# Nanobody substitutions against a Streblomastix strix B30.2/SPRY domain-containing protein

Target sequence: MSVPTEFNVIGGLPGLGPDIMLEVLSECRLISNAVQFVGVNKKTLNIKNHARFFKIIETLNYPISIINNDPSEIVFSDIDGIMKKISKKNDEWITVSLTQILENGIWQMEAEFNNSSDWAVVGIVRDTYNIFAGAHPCLNPHHNLMVSYGMRDFRQFMGNGKIYYKGIGTLGNIAYKDNQKIKAEFDSEKGTVIFSVDGVQQPVYVRGINEKVRFFIYIYKSQTSCTIRSLKKLIAPTTKHVANEIAVQW

Starting nanobody: QVQLQESGGGLVQAGGSLRLSCAASEHLFSSSSFGWFRQAPGKEREFVAAINWSGSITYYADSVKGRFTISRDNAKRTQYLQMSSLKPEDTAVYYCAARMGRRAYPGEDYYEYWGQGTQVTVSS

Structure prediction before any mutation:
Amino acid sequence: MSVPTEFNVIGGLPGLGPDIMLEVLSECRLISNAVQFVGVNKKTLNIKNHARFFKIIETLNYPISIINNDPSEIVFSDIDGIMKKISKKNDEWITVSLTQILENGIWQMEAEFNNSSDWAVVGIVRDTYNIFAGAHPCLNPHHNLMVSYGMRDFRQFMGNGKIYYKGIGTLGNIAYKDNQKIKAEFDSEKGTVIFSVDGVQQPVYVRGINEKVRFFIYIYKSQTSCTIRSLKKLIAPTTKHVANEIAVQW
Amino acid sequence: QVQLQESGGGLVQAGGSLRLSCAASEHLFSSSSFGWFRQAPGKEREFVAAINWSGSITYYADSVKGRFTISRDNAKRTQYLQMSSLKPEDTAVYYCAARMGRRAYPGEDYYEYWGQGTQVTVSS
Repeated sequence: MSVPTEFNVIGGLPGLGPDIMLEVLSECRLISNAVQFVGVNKKTLNIKNHARFFKIIETLNYPISIINNDPSEIVFSDIDGIMKKISKKNDEWITVSLTQILENGIWQMEAEFNNSSDWAVVGIVRDTYNIFAGAHPCLNPHHNLMVSYGMRDFRQFMGNGKIYYKGIGTLGNIAYKDNQKIKAEFDSEKGTVIFSVDGVQQPVYVRGINEKVRFFIYIYKSQTSCTIRSLKKLIAPTTKHVANEIAVQW
Repeated sequence: QVQLQESGGGLVQAGGSLRLSCAASEHLFSSSSFGWFRQAPGKEREFVAAINWSGSITYYADSVKGRFTISRDNAKRTQYLQMSSLKPEDTAVYYCAARMGRRAYPGEDYYEYWGQGTQVTVSS
């Protein structure tokens, strides 16, 4: 990529003012590219002190990867350098977590499902818990270490939008469907995870999380896919207290 | 309510044979792999045998291998545990288990549906 002649300043990249450097930074799509740019020299490092810097970083995505505990049953593929797709081969329980440990700050994952036949879950799991192949998040002992937000399921414990934890399903959230955007927001300081569906915050949430966690998904039917659309570390929460909120204690 | 129903337990002399049956509802049967587990008084539940969804693959605990046979009959929507050369240490409550998936596993944590159990007692 060449720089137009009108932007060729004395000193090259270090010769640019902070506003132009921030515009260059805003064209980075991944947090790793932004970190490389900021670390190029002392002048680019100083833009981290600029108020606009934080707004730019907030729009950048973290790398999406999974702990693939069942390579024979799923394909993990790239869509566009940001979004990743998990595709099923057979009718088999697949429960997989993202590799990113959620230990400080505010984290947000957005996912959607296709051809799930209503067998899909988004949730959180203790970071040190090894999810074995063939595990189901709502069976013992997993449900002691995992919180599940599911679609519809023929079994009584995870269907109709329930938040399921420690053998108890809590109603109140909608039963989300294929092609809806499911967002999970973990706030490490508040110790909460709060869900939204197509931008609408759900009233049943989890509180009392005082340990490191990971996001996870569950799918079952052949031909199902899950697109993990984004993984972001936020500067400020996008969720809030709502009048009809119901807390599930971690 | 009841998704799995065991039958066929009872009292049998050492060296004898017994056939346990586990009936399942149509939807559960056609979508499931099955297992048998057993629990003696004061002991933890242990794996006995498992069969995958098609019946093509079976697994056995070392303690029963060669003596027990797991099978499934799609027409009757029933899975079976044929027990031969029974020993007093086979005395236990036997549980039928199902998971809605293609693969069978030797661990109880893989199974979501359980029967109420049937007593097998082997006298010396």

The site consisted mostly of target loops, including acidic stretches at Asp70–Glu73 and Asn90–Trp93. Nearby lay Phe132–Gly134, Leu139–Pro141, Arg155–Phe157 and Tyr220. The starting nanobody reached this surface through CDR3. Numbering is sequential along each chain and follows no antibody scheme.

Nothing was measured in the lab: all structures were computed, and each effect was judged from the modelled interface.

## p.Arg103Lys and p.Asp109Ile

In the nanobody's CDR3, Arg103 formed salt bridges with target Asp70 and Glu92, while Asp109 lay against target Pro141. Together, the substitutions were predicted to stabilize the complex, giving a new working design.

Lys103 bridged to target Asp70 and Glu73 and hydrogen-bonded to Ser72, while Ile109 contacted Phe132 and Pro141. Binder Arg102 also gained a salt bridge to target Glu73, and binder Trp53 met target Asp91. Either the repositioned charge or the new hydrophobic contact may have helped.

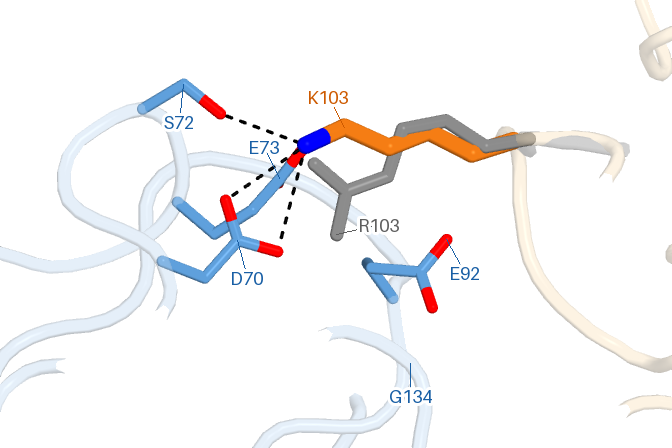
p.Arg103Lys near target Asp70, Ser72, Glu73 and Glu92, with the old side chain gray, the new one orange and target residues blue. Each close-up shows one of several predicted models, with close polar atoms joined by dashes; some don't hold up in repeat predictions, and the text doesn't count them.

## p.Tyr110Ala

Binder Tyr110 rested on target Phe132 and Gly134. With alanine there, the nanobody was expected to be a much weaker binder. The model could not place it reliably, perhaps because a methyl group cannot cover the surface that the ring did.

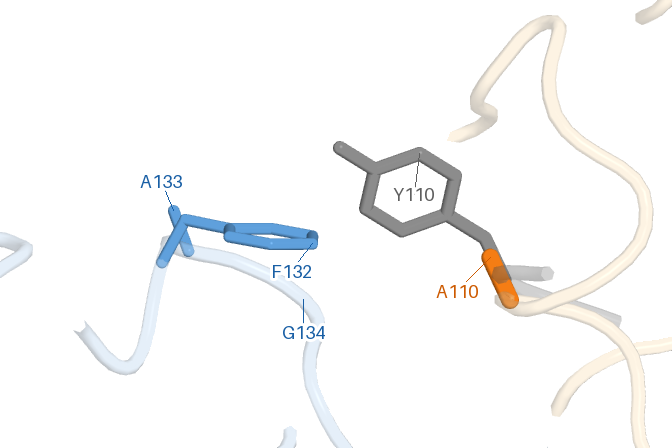
p.Tyr110Ala beside target Phe132, Ala133 and Gly134.

## p.Tyr105Ser

Another CDR3 ring, Tyr105, covered target Ala133 and Gly134. The serine design was a far poorer predicted binder and had no dependable docking position. These small target residues leave backbone exposed, which probably suits a broad, flat partner.

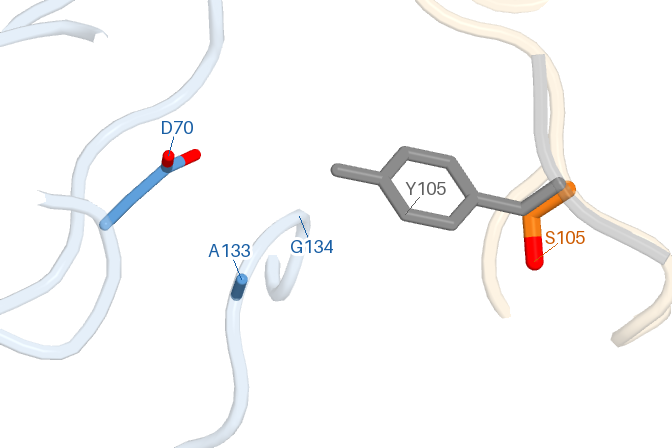
p.Tyr105Ser laid onto the earlier design's pose, with target Asp70, Ala133 and Gly134.

## p.Tyr111Lys

Binder Tyr111 only grazed target Leu139. Lysine made the design much less likely to bind, by the model, and left its placement uncertain. So faint a contact does not explain this, although the ring may have supported CDR3's own shape.

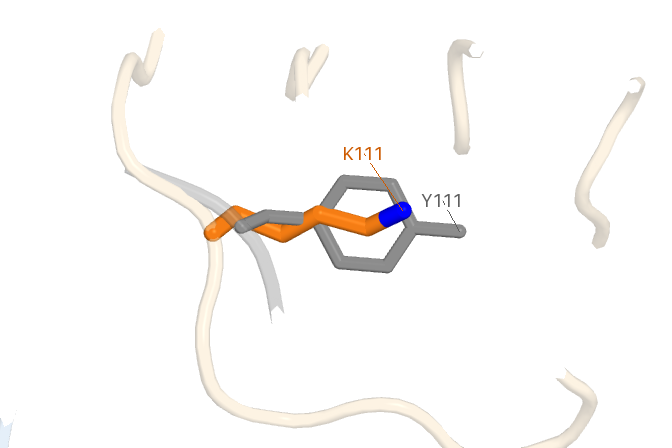
p.Tyr111Lys laid onto the earlier design's pose, with no target residue close enough to draw.

## p.Tyr105Gln

Here glutamine replaced the binder ring lying over target Ala133 and Gly134. It was predicted to destabilize the complex severely, and no convincing arrangement emerged. As with serine, a polar side chain apparently could not stand in for the aromatic face.

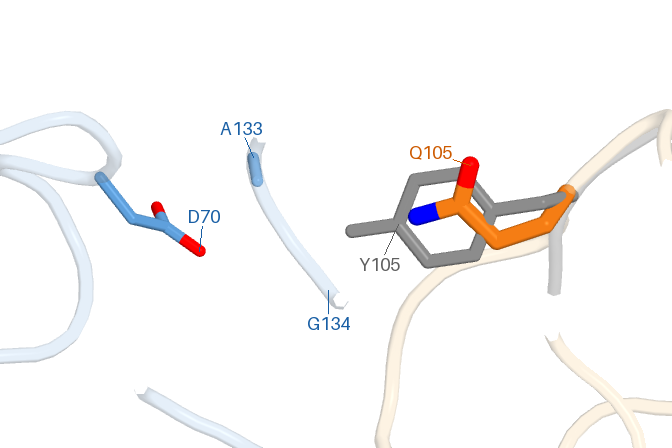
p.Tyr105Gln with target Asp70, Ala133 and Gly134.

## p.His27Asn and p.Arg102Lys

His27 in CDR1 had no lasting target contact. Arg102 in CDR3 paired with target Glu73, touched Asn90 and hydrogen-bonded through its backbone to Asp91 and Glu92. This design was expected to be a far weaker binder, with no trustworthy docked structure. Position 102 was the likelier cause, although this design could not separate the two.

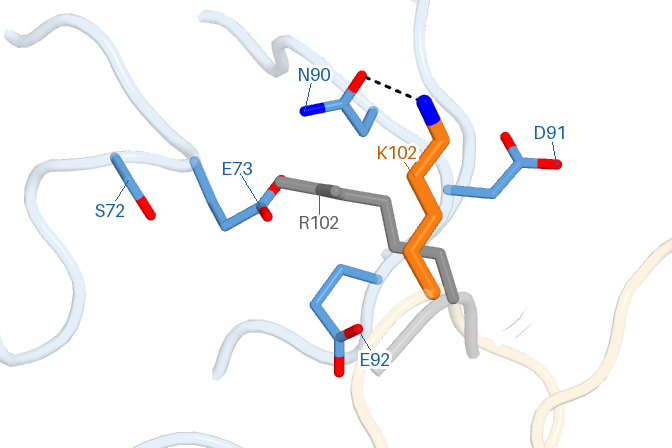
p.Arg102Lys among target Ser72, Glu73, Asn90, Asp91 and Glu92.

## p.Tyr110Ala and p.Tyr111Phe

Binder Tyr110 contacted target Phe132 and Gly134, and its neighbor Tyr111 brushed target Leu139. The double substitution gave a much poorer predicted binder that the model could not seat with confidence. Ala110 alone had done the same, so little could be learned about Phe111.

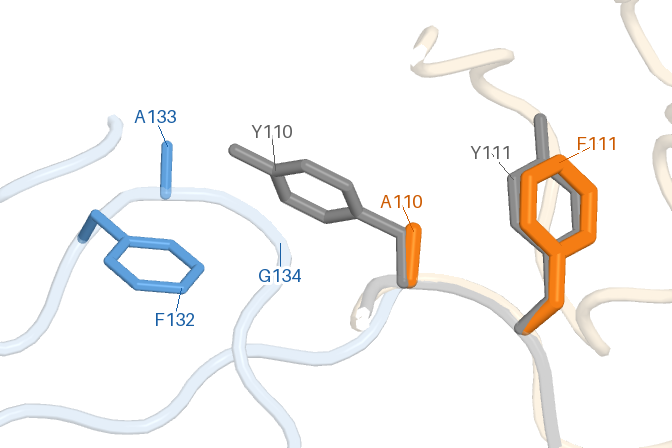
p.Tyr110Ala and p.Tyr111Phe laid onto the earlier design's pose, near target Phe132, Ala133 and Gly134.

## p.Gly101Ser

Gly101 in CDR3 made only glancing contact with target Asp91, Glu92 and Tyr220. Serine was predicted to stabilize the complex and entered the working design.

Ser101 nestled against target Glu92 and Trp93, hydrogen-bonding to Glu92 and to the Trp93 backbone. A small hydroxyl-bearing side chain seems to have filled spare room beside this polar loop.

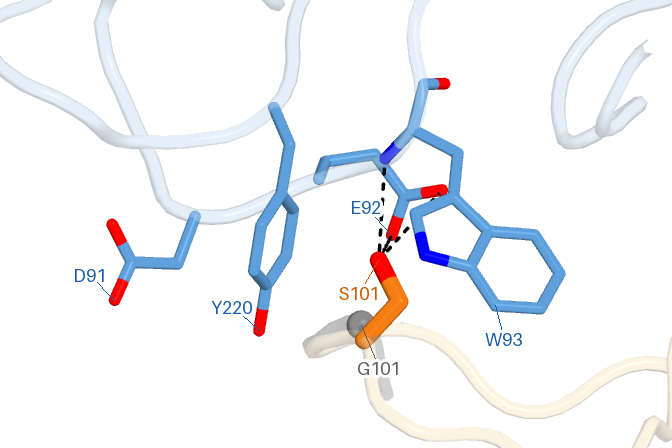
p.Gly101Ser with target Asp91, Glu92, Trp93 and Tyr220.

## p.Arg102Asn

In the updated working design, binder Arg102 leaned on target Asn90 and Asp91 and shared a backbone hydrogen bond with Asp91. Asparagine made the nanobody less likely to bind, by the model. The backbone bond survived but the packing vanished, plausibly because the side chain was shorter.

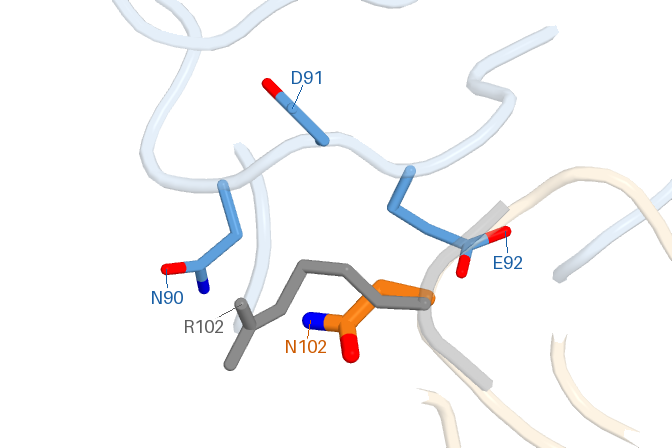
p.Arg102Asn beside target Asn90, Asp91 and Glu92.

## p.Arg102Lys

Lysine alone now replaced the binder arginine that sat against target Asn90 and Asp91. The result was a far poorer predicted binder. Lys102 still touched target Asp91 but lost Asn90 and the backbone bond, and binder Trp53 also left Asp91. Since the neutral asparagine had cost less, loop geometry probably mattered more here than charge.

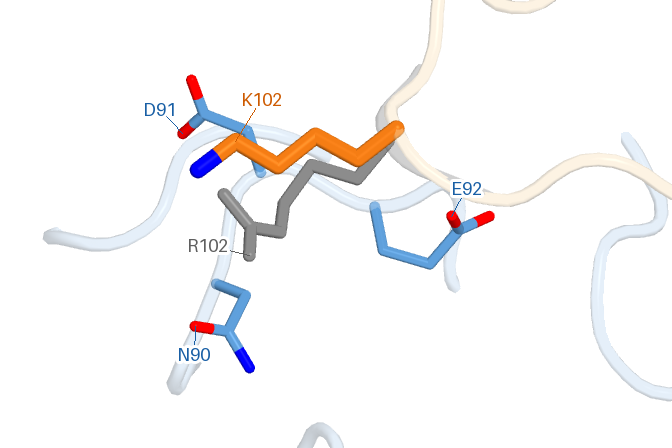
p.Arg102Lys beside target Asn90, Asp91 and Glu92.

## p.Leu28Tyr, p.Ser54Asn, p.Met100Gly and p.Arg102Asn

Neither Leu28 in CDR1 nor Ser54 in CDR2 consistently touched the target. In CDR3, Met100 contacted target Arg155 and bonded through its backbone to Trp93 and Tyr220, while Arg102 met Asn90 and Asp91. The combination was expected to be a stronger binder, and all four substitutions joined the working design.

Tyr28 now lay against target Arg155, and Gly100 kept both backbone bonds. Asn102 packed against target Asp91 and hydrogen-bonded to its backbone and to Glu92. Asn54 made no steady contact, and binder Trp53 lost its contact with the target. Asn102 had been unfavorable alone, so its surroundings may have changed its fit, or other gains outweighed its cost.

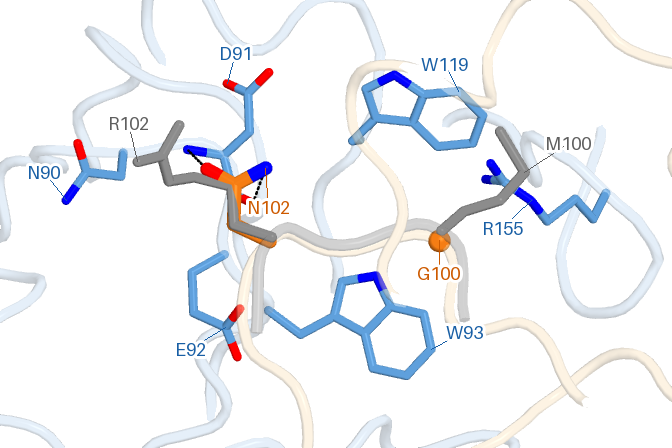
p.Arg102Asn and p.Met100Gly with target Asn90, Asp91, Glu92, Trp93, Trp119 and Arg155.

## p.Ile109Tyr

Binder Ile109 sat against target Phe132 and Pro141. Tyrosine left predicted stability essentially unchanged, and isoleucine was kept. The ring retained target Pro141 and exchanged Phe132 for Asn140, apparently an even trade.

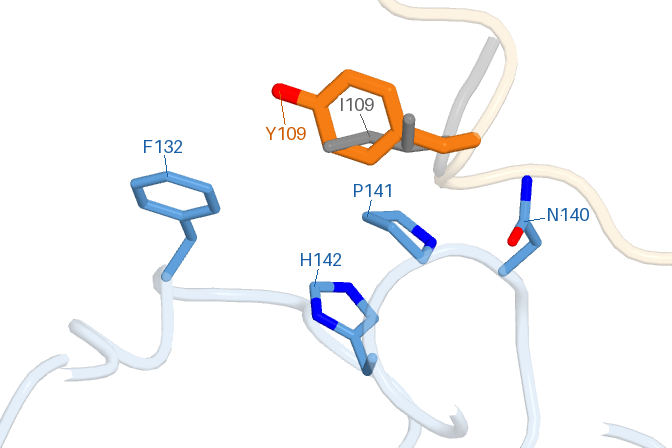
p.Ile109Tyr near target Phe132, Asn140, Pro141 and His142.

## p.Tyr110Gln

By this stage, binder Tyr110 rested on target Gly134. The glutamine design was expected to be a weaker binder. Gln110 touched target Phe132 and hydrogen-bonded to the Ala133 backbone, which may have partly offset losing the ring's contact with Gly134.

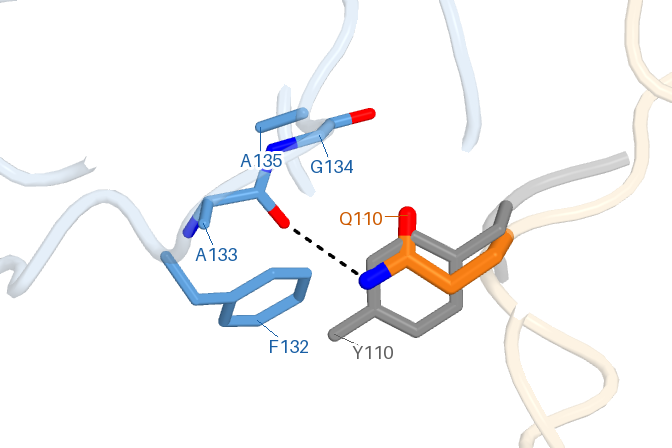
p.Tyr110Gln along target Phe132, Ala133, Gly134 and Ala135.

## p.Arg99Phe

Arg99 in CDR3 formed a salt bridge with target Glu92, lay against Trp93 and Gly134, and hydrogen-bonded to the Gly134 backbone. Phenylalanine was predicted to destabilize the complex greatly, leaving no reliable binding mode. Lacking both charge and side-chain donors, it presumably could not link the two target loops.

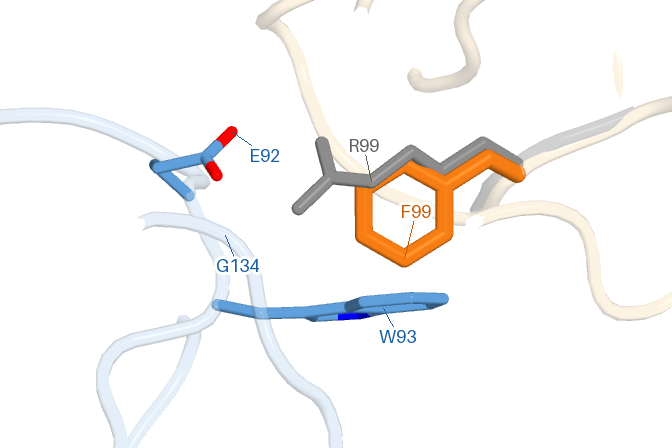
p.Arg99Phe laid onto the earlier design's pose, with target Glu92, Trp93 and Gly134.

## p.Tyr110Leu and p.Tyr113Trp

Binder Tyr110 covered target Gly134, whereas Tyr113 only skimmed target Arg155 and Gln156. By the model, this pair made the nanobody far less likely to bind.

Leu110 merely brushed target Phe132–Ala135 and His142, and Trp113 scarcely reached Arg155. Hydrogen bonds from binder Gly100 to target Trp93 and from binder Ser101 to target Asp91 also disappeared. Losing the flat ring at 110 would fit the earlier designs, but Trp113 may have contributed.

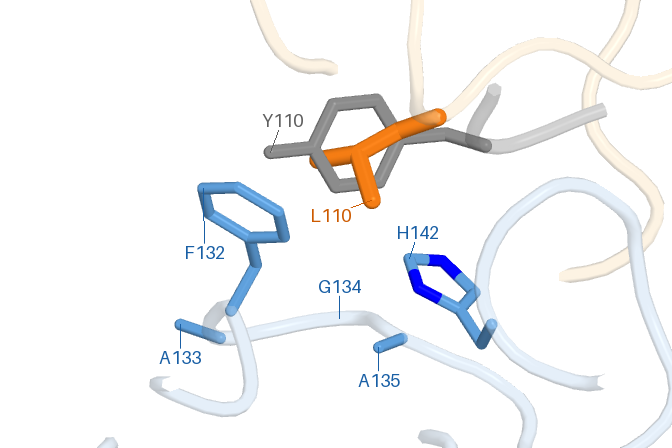
p.Tyr110Leu near target Phe132, Ala133, Gly134, Ala135 and His142.

## p.Tyr28Leu, p.Gly100Ser, p.Asn102Ser and p.Glu112Asp

Binder Tyr28 contacted target Arg155, Gly100 bonded to target Trp93 and Tyr220, and Asn102 engaged target Asp91 and Glu92. Binder Glu112 formed a salt bridge with target Arg155 and touched Trp93, Leu139 and Phe157. The four substitutions produced a poorer predicted binder, and the working design stood.

Leu28 and the shorter Asp112 both lost target Arg155, and Asp112 also lost Phe157. Ser100 gave up the Tyr220 bond, Ser102 the Asp91 packing and Glu92 bond, and Ser101 its bond to Asp91. Any of these losses could have mattered.

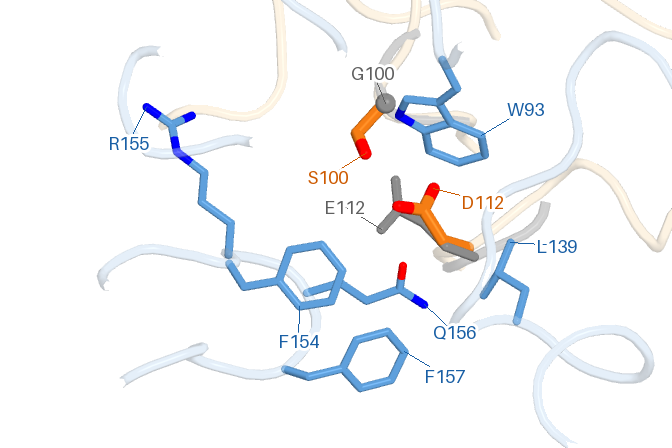
p.Glu112Asp and p.Gly100Ser with target Trp93, Leu139, Phe154, Arg155, Gln156 and Phe157.

## The resulting nanobody

The best design carried p.Leu28Tyr, p.Ser54Asn, p.Met100Gly, p.Gly101Ser, p.Arg102Asn, p.Arg103Lys and p.Asp109Ile. It was a far better predicted binder than the start, with a confidently modelled interface.

Its sequence: QVQLQESGGGLVQAGGSLRLSCAASEHYFSSSSFGWFRQAPGKEREFVAAINWNGSITYYADSVKGRFTISRDNAKRTQYLQMSSLKPEDTAVYYCAARGSNKAYPGEIYYEYWGQGTQVTVSS

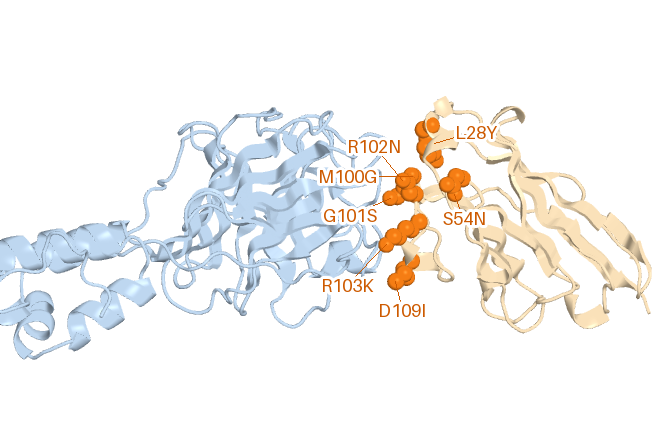
The whole final complex, with the target pale blue, the binder pale orange and side chains differing from the start as orange spheres.

## What the predictions favored for this target

The predictions favored a CDR3 that met the target's acidic loops with positive charges and hydrogen bonds: Arg99 at target Glu92, a small hydroxyl at 101, and Lys103 between target Asp70 and Glu73. Binder positions 100 and 102 worked largely through backbone bonds, with glycine and asparagine favored as part of a combination.

Elsewhere, they favored binder tyrosines at 105 and 110 over target Gly134, and isoleucine or tyrosine at 109 beside target Pro141. Binder Glu112 and Tyr28 engaged target Arg155, though neither was tested alone.

The substitutions to avoid, by the model, were phenylalanine at 99, lysine at 102 or 111, and small or polar replacements for the rings at 105 and 110.